# Side-chain swaps in a nanobody against an Immunity 22 family protein

The target is an Immunity 22 family protein from Bacillaceae: MKEKVSIWVGNFESKDEFLNYTNTEYTEDGDSISSNFEKDFNLIYYDRDLIEKEWVSQSKNNIKDLLKDFSYIDQLIQQFNYTNCEKKFNAAILIYNMEYNAKERKVKFKSNELEFVGVYQYRISIDDRW

The starting nanobody, numbered sequentially along its chain, is: QVQLQESGGGLVQAGGSLRLSCAASGNIVIRLIMGWYRQAPGKEREFVAGIELFVIGYADSVKGRFTISRDNAKNTVYLQMNSLKPEDTAVYYCAARRDNEVDWYWGQGTQVTVSS

Backbone model:
Amino acid sequence: MKEKVSIWVGNFESKDEFLNYTNTEYTEDGDSISSNFEKDFNLIYYDRDLIEKEWVSQSKNNIKDLLKDFSYIDQLIQQFNYTNCEKKFNAAILIYNMEYNAKERKVKFKSNELEFVGVYQYRISIDDRW
Amino acid sequence: QVQLQESGGGLVQAGGSLRLSCAASGNIVIRLIMGWYRQAPGKEREFVAGIELFVIGYADSVKGRFTISRDNAKNTVYLQMNSLKPEDTAVYYCAARRDNEVDWYWGQGTQVTVSS
Repeated sequence: MKEKVSIWVGNFESKDEFLNYTNTEYTEDGDSISSNFEKDFNLIYYDRDLIEKEWVSQSKNNIKDLLKDFSYIDQLIQQFNYTNCEKKFNAAILIYNMEYNAKERKVKFKSNELEFVGVYQYRISIDDRW
Repeated sequence: QVQLQESGGGLVQAGGSLRLSCAASGNIVIRLIMGWYRQAPGKEREFVAGIELFVIGYADSVKGRFTISRDNAKNTVYLQMNSLKPEDTAVYYCAARRDNEVDWYWGQGTQVTVSS
């Protein structure tokens, strides 16, 4: 089954800065409050259960190393234009089953930044799963 | 590496319900292909239900009666078993692997016994 994943990479000064930017909060009544990530990238109606995100203390200049623990990375790395980058990154966000198509490509605030990398394809193979 | 702990098994009358839980540690459940398998005495282990991202699958013998679900906040996968039959009696195992792995990690199993 061919599916789409949207990928962001960035630099955050700390894990707390990354989590504060990306975490969904809730009101006392249980209603969700969009994260600053969701607001900045105009993310509306995606499955929050299909997010993978990670912050690492040592920045990487190779996207394969940054994404090494993410699902389907062996399929995704074949599609990247950037194997080595001049710029280092310490954060990544992947939203599976989602094709990002809004205008915002990059945000920068304080010492933090996050950049949309692209929409990539991966395959869920039913034949060898169960 | 991932470690799996099943709970929720027990004795139940036919037509009853049970909910099995599988708590994971050592990896987060969104990154895992996870499933439930069962083994009755003298039989081979058989697939019951599985989940990968948003894709869910069931064995024909349980379709419509069993529901698999995932709770990322609790790092746990569930099997809701309704309309239980005596033939559902087995040890139920939680299993997990990564998409790029061949071998499964297995829990220790939980006994489900359905009396007539």

All structures and binding outcomes described here are computed predictions rather than measurements.

1. With I30R in CDR1, the binder is predicted to underperform the starting design, which serves as the first reference. The original isoleucine rests against target L50, while the variant cannot be placed reliably on the target. A long, charged side chain may be a poor partner for that leucine, and I30 stays.

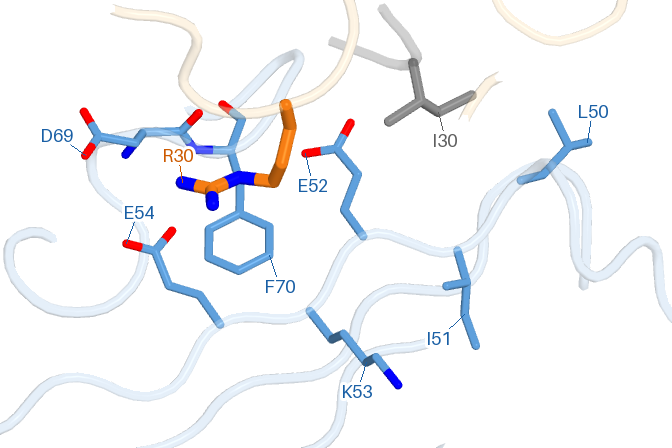
I30R is overlaid on the earlier design's pose near target L50, E52 and D69, with the old side chain gray, the new one orange and target residues blue. Here and below, any dashes link polar atoms that lie close in one sampled model; the text goes by what most predictions agree on, which may be fewer bonds.

2. Under F54G in CDR2, the computed affinity falls sharply. The phenyl ring lies against target M1, E3, L50, N97 and I124, and without it no dependable binding arrangement emerges. Glycine offers this patch no side chain and may also loosen the loop, either of which could account for the loss. The reference is unchanged.

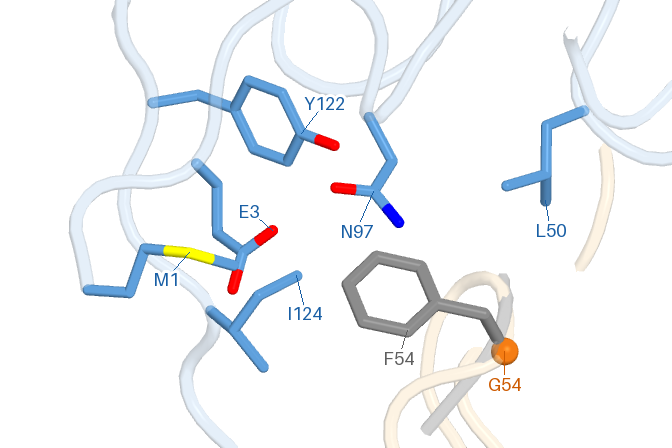
F54G is shown with target M1, E3, L50, N97 and I124.

3. With G50L and G57L together in CDR2, the design is expected to rank below the reference as a binder. Both glycines only graze target W130, and the variant's position on the target is uncertain. The leucines may crowd the tryptophan or strain the binder's backbone, but their effects cannot be separated. Both glycines are retained.

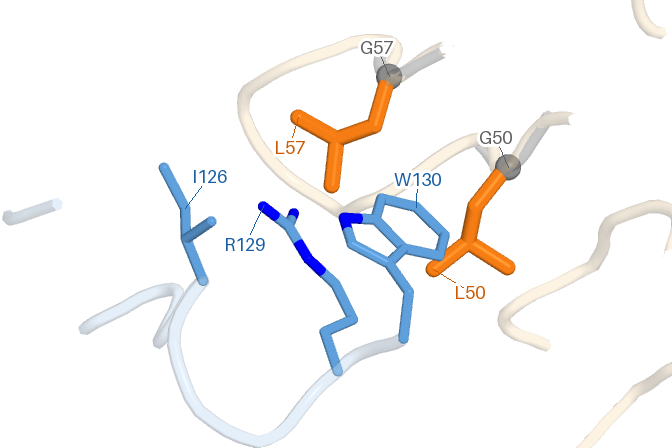
G50L and G57L are overlaid on the earlier design's pose beside target I126, R129 and W130.

4. With R98H in CDR3, the binder is predicted to fall far short of the reference. The arginine hydrogen-bonds to the backbone of target D69 and F70, whereas the histidine variant finds no convincing fit. Histidine is shorter and usually uncharged, so it probably cannot serve the backbone of this target loop as arginine does. R98 stays.

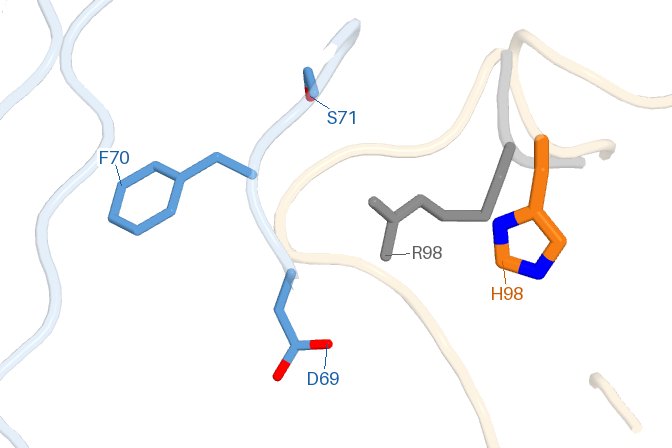
R98H is shown beside target D69, F70 and S71.

5. Under F54V, the modelled affinity drops steeply. The ring that spans target M1, E3, L50, N97 and I124 is removed, and the resulting complex is too uncertain for new contacts to be read. Hydrophobic character alone seems insufficient here: valine branches next to the backbone and may suit the loop's shape poorly. The swap is dropped.

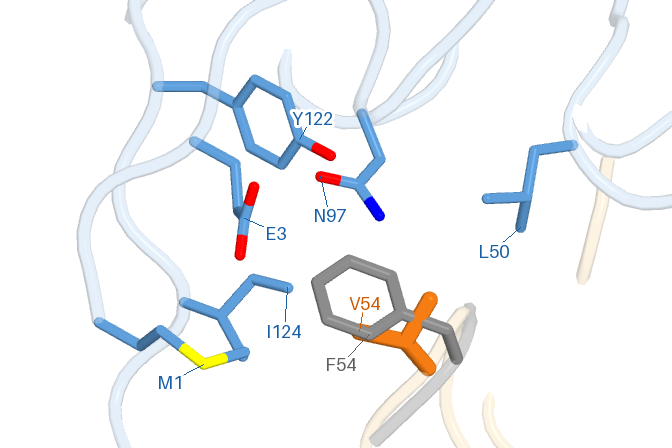
F54V is shown with target E3, L50, N97 and I124.

6. With D99T in CDR3, the design is predicted to rank above the reference as a binder. Threonine, like aspartate before it, lies against target Y72 and hydrogen-bonds to its backbone, so the contacts do not explain the gain. One possibility is that a neutral side chain sits more comfortably beside an aromatic ring on an acidic surface. This design becomes the reference.

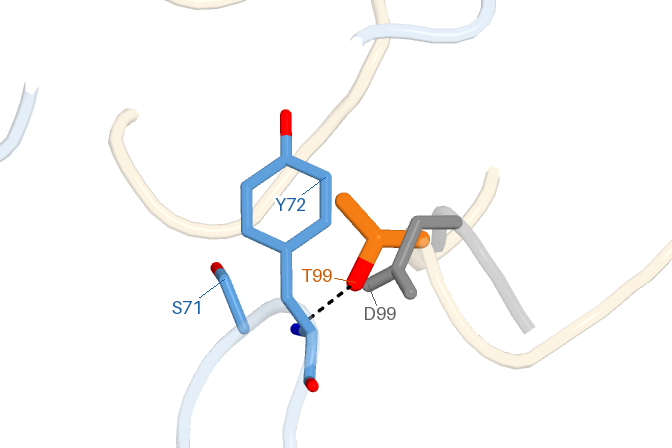
D99T is shown beside target S71 and Y72.

7. With F54M in place, the binder is expected to roughly match the reference. Methionine keeps the contacts with target E3, L50 and N97 but gives up M1 and I124, while binder E52 gains packing against target S125. A flexible, unbranched side chain apparently can stand in for the ring. With no clear gain, the reference keeps F54.

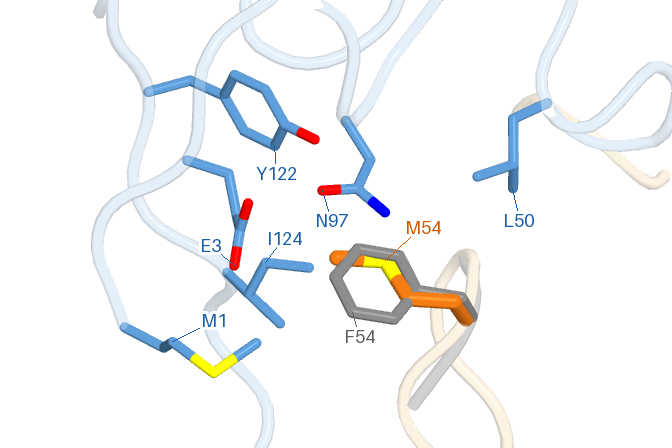
F54M is shown with target M1, E3, L50, N97 and I124.

8. Under R31K in CDR1 and V102T in CDR3, the predicted affinity moves upward. Lysine preserves arginine's salt bridges to target E52 and E54 and its packing on the former, and trades packing against target D69 for a hydrogen bond to its backbone. Binder T99 also gains contact with target S71. Position 102 makes no lasting contact before or after, yet the gain cannot be assigned to either swap alone. Both are carried forward.

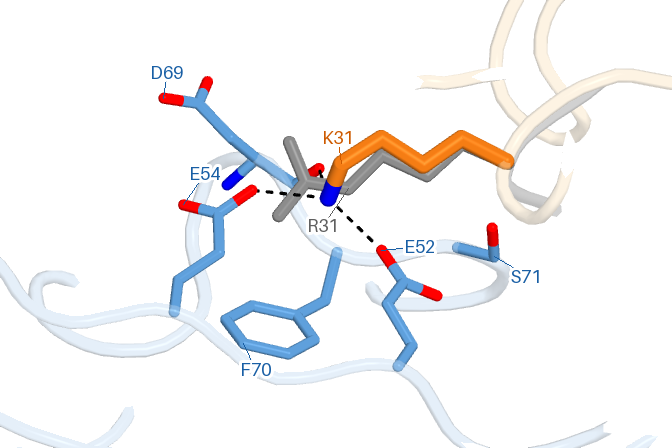
R31K is shown with target E52, E54 and D69.

9. With M34V in CDR1, the design is computed to rank above the reference as a binder. Methionine and valine alike only brush target W130. Elsewhere, binder I30 loses contact with target L50, and binder F54 with target M1 and I124. These changes do not explain the improvement, although the smaller residue may alter how the binding loops sit. V34 joins the reference.

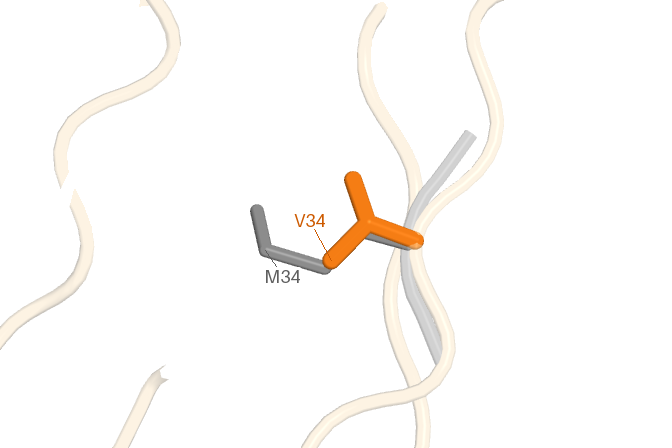
M34V is shown with no target residue close enough to be drawn.

10. With I30R and R98S in place, the binder is predicted to underperform the reference. I30 now rests against target E52, and arginine keeps that contact while adding a salt bridge to it and a hydrogen bond to the backbone of target D49. S98 loses arginine's bond to the backbone of target D69 and forms nothing lasting instead. Among other shifts, binder R70 gains a salt bridge to target D49, binder K31 loses its bridge to target E52, and binder L53 leaves target Y72. R30 may simply compete with K31, but either swap could be responsible, and neither is kept.

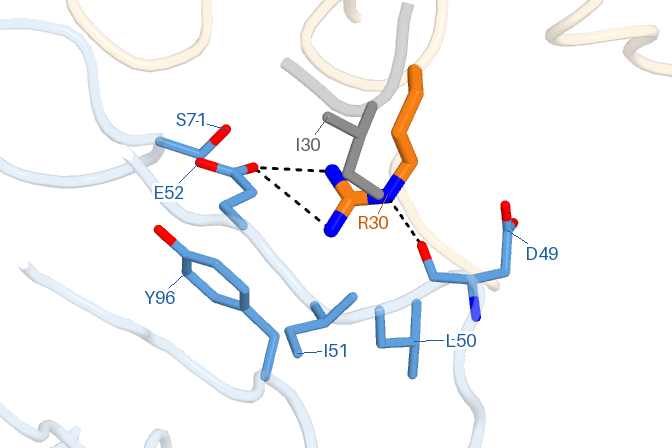
I30R is shown with target D49, L50 and E52.

11. Under F54S, the modelled affinity rises. In the reference, the ring lies against target E3, L50 and N97. Serine keeps the L50 contact and hydrogen-bonds to N97, although binder E52 loses a hydrogen bond to target S125. A hydroxyl paired with the asparagine's amide plausibly makes up for the missing bulk, especially as the ring by now covers less of the target. S54 is carried forward.

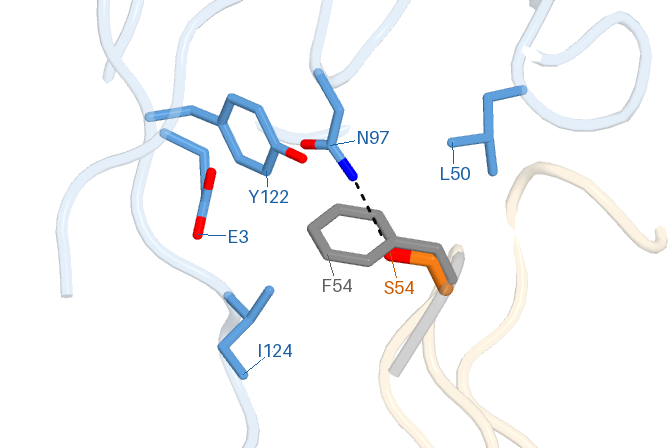
F54S is shown with target E3, L50 and N97.

12. With K31N in CDR1 and I51L in CDR2, the design is expected to rank far below the reference as a binder. K31 forms salt bridges with target E52 and E54 and bonds to the backbone of target D69, whereas I51 only skims target W130. The variant has no trustworthy placement. Losing the positive charge beside the glutamates is a plausible cause, though a structural effect of I51L cannot be excluded. Both swaps are discarded.

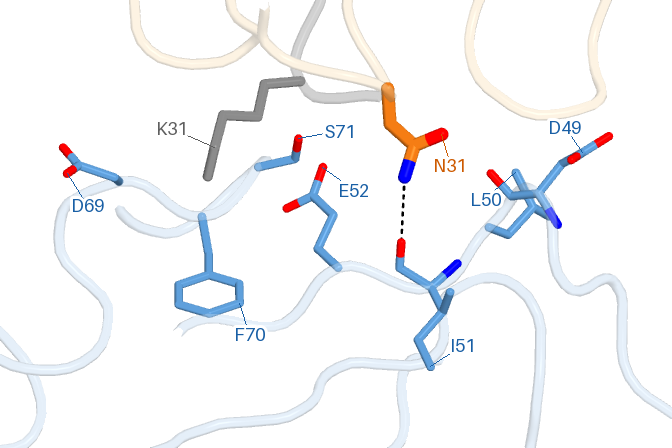
K31N is shown near target E52, D69 and F70.

13. With S54W in place, the binder is predicted to perform about as well as the reference. Tryptophan replaces serine's hydrogen bond with broad packing across target E3, L50, N97, Y122 and I124. At target S125, binder E52 gains a hydrogen bond while the backbone of binder T99 loses one. Wide coverage and a small polar contact seem to be comparable solutions here, and S54 stays.

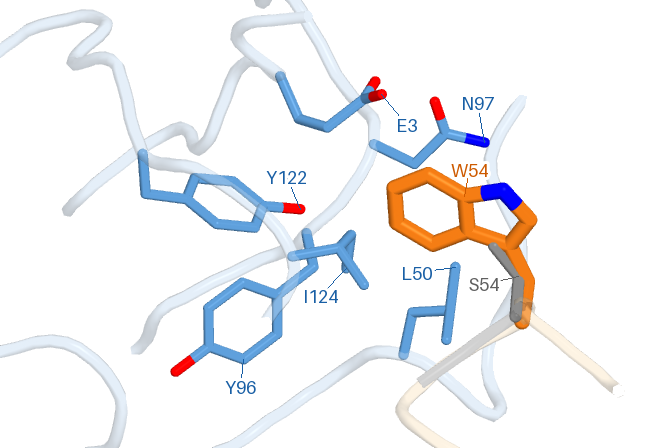
S54W is shown with target E3, L50, N97, Y122 and I124.

14. Under E52V and S54W, both in CDR2, the computed affinity moves far downward. Binder E52 hydrogen-bonds to target Y72 and the backbone of S125 and I126, and lies against I124 and S125. Valine loses all of this and touches target W130 instead. W54 covers target E3, L50, N97 and I124, and binder T99 again loses its backbone bond to target S125. Since S54W alone is tolerated, the loss probably comes from E52V or the combination. The reference stands.

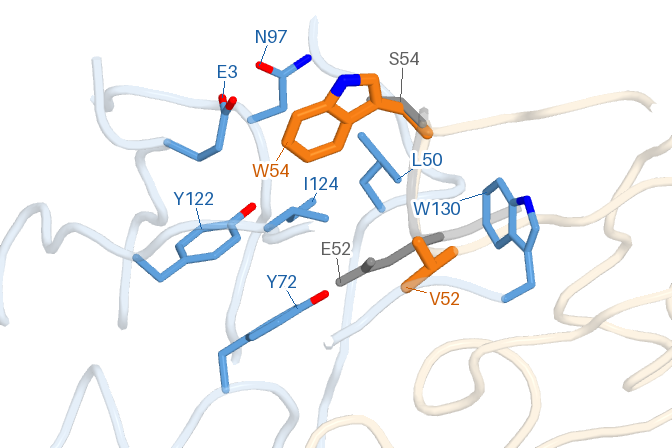
E52V and S54W are shown with target L50, Y72, N97, I124 and W130.

15. With K31R and E52V, the design is predicted to rank far below the reference as a binder. Arginine retains the salt bridges to target E52 and E54, but its hydrogen bond moves from the backbone of target D69 to that of K53. V52 rests against target Y72 and I124 without glutamate's hydrogen bonds. The bonds from binder R70 to target D49 and binder T99 to target S125 also disappear, and new packing of binder W104 against target W130 apparently fails to compensate. Neither swap is kept.

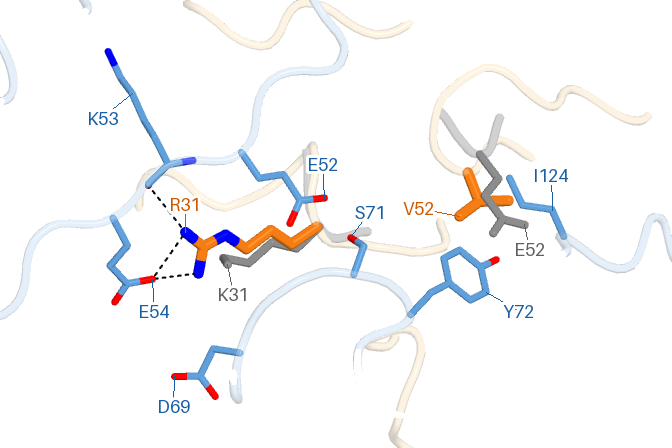
K31R and E52V are shown with target E52, K53, E54, D69, Y72 and I124.

16. With E52V alone, the binder is expected to underperform the reference. Valine again touches target Y72 and I124, but its side chain cannot hydrogen-bond to Y72, S125 or I126. Binder R70 and T99 lose the same bonds as in the preceding trial, while binder Y37 gains one to the backbone of target W130. This suggests that the site needs polar bonding as well as packing. The loss is smaller than in either paired trial, so the accompanying swaps may add to the cost there. Binder E52 is retained.

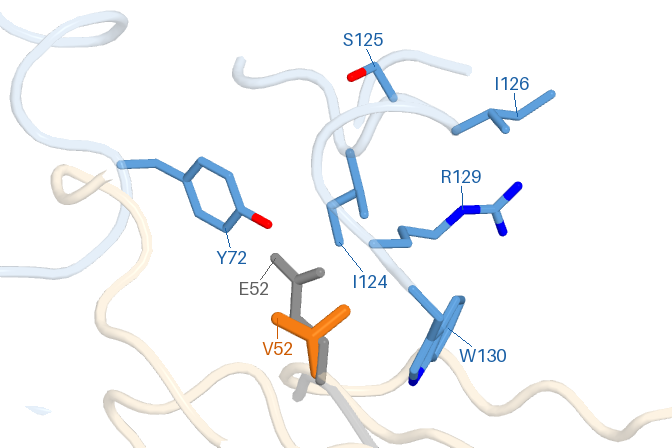
E52V is shown with target Y72, I124, S125, I126 and W130.

The best design is that of trial 11, which carries R31K, M34V, F54S, D99T and V102T. Its interface is modelled with confidence, and it is predicted to bind far better than the starting nanobody.

Its sequence is: QVQLQESGGGLVQAGGSLRLSCAASGNIVIKLIVGWYRQAPGKEREFVAGIELSVIGYADSVKGRFTISRDNAKNTVYLQMNSLKPEDTAVYYCAARRTNETDWYWGQGTQVTVSS

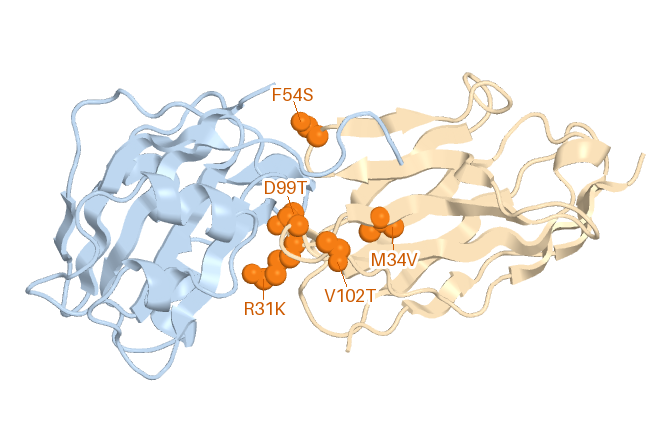
The whole final complex is shown with the target pale blue, the binder pale orange and the side chains that differ from the start as orange spheres.

The predictions favor a binder that meets this target's acidic strand with a positive charge and its loops with hydrogen bonds. In CDR1, K31 pairs with target E52 and E54, with nonpolar I30 alongside. In CDR2, binder E52 bonds to target Y72 and the backbone of S125 and I126, while hydrophobic L53, never varied, lies among target L50, Y72, Y96 and Y122. Binder position 54 does well with either serine, which bonds to target N97, or tryptophan, which covers the surrounding patch.

In CDR3, the predictions favor the long R98 reaching the backbone of target D69 and a neutral T99 against target S71 and Y72, with binder N100 bonding to the backbone of target F70 and I73. The framework contributes F47 against target W130, and R70 and N72 at the backbone of target D49. Valine is preferred to methionine at binder position 34, for reasons the contacts leave open.

The predictions disfavor valine at binder position 52, histidine at 98, arginine at 30, and leucines at 50 and 57 together. Glycine and valine at 54 fare very poorly, at least in the starting design. Every variant that gives up the positive charge at 31 or 98 is also predicted to bind less well, though some of these carry a second swap.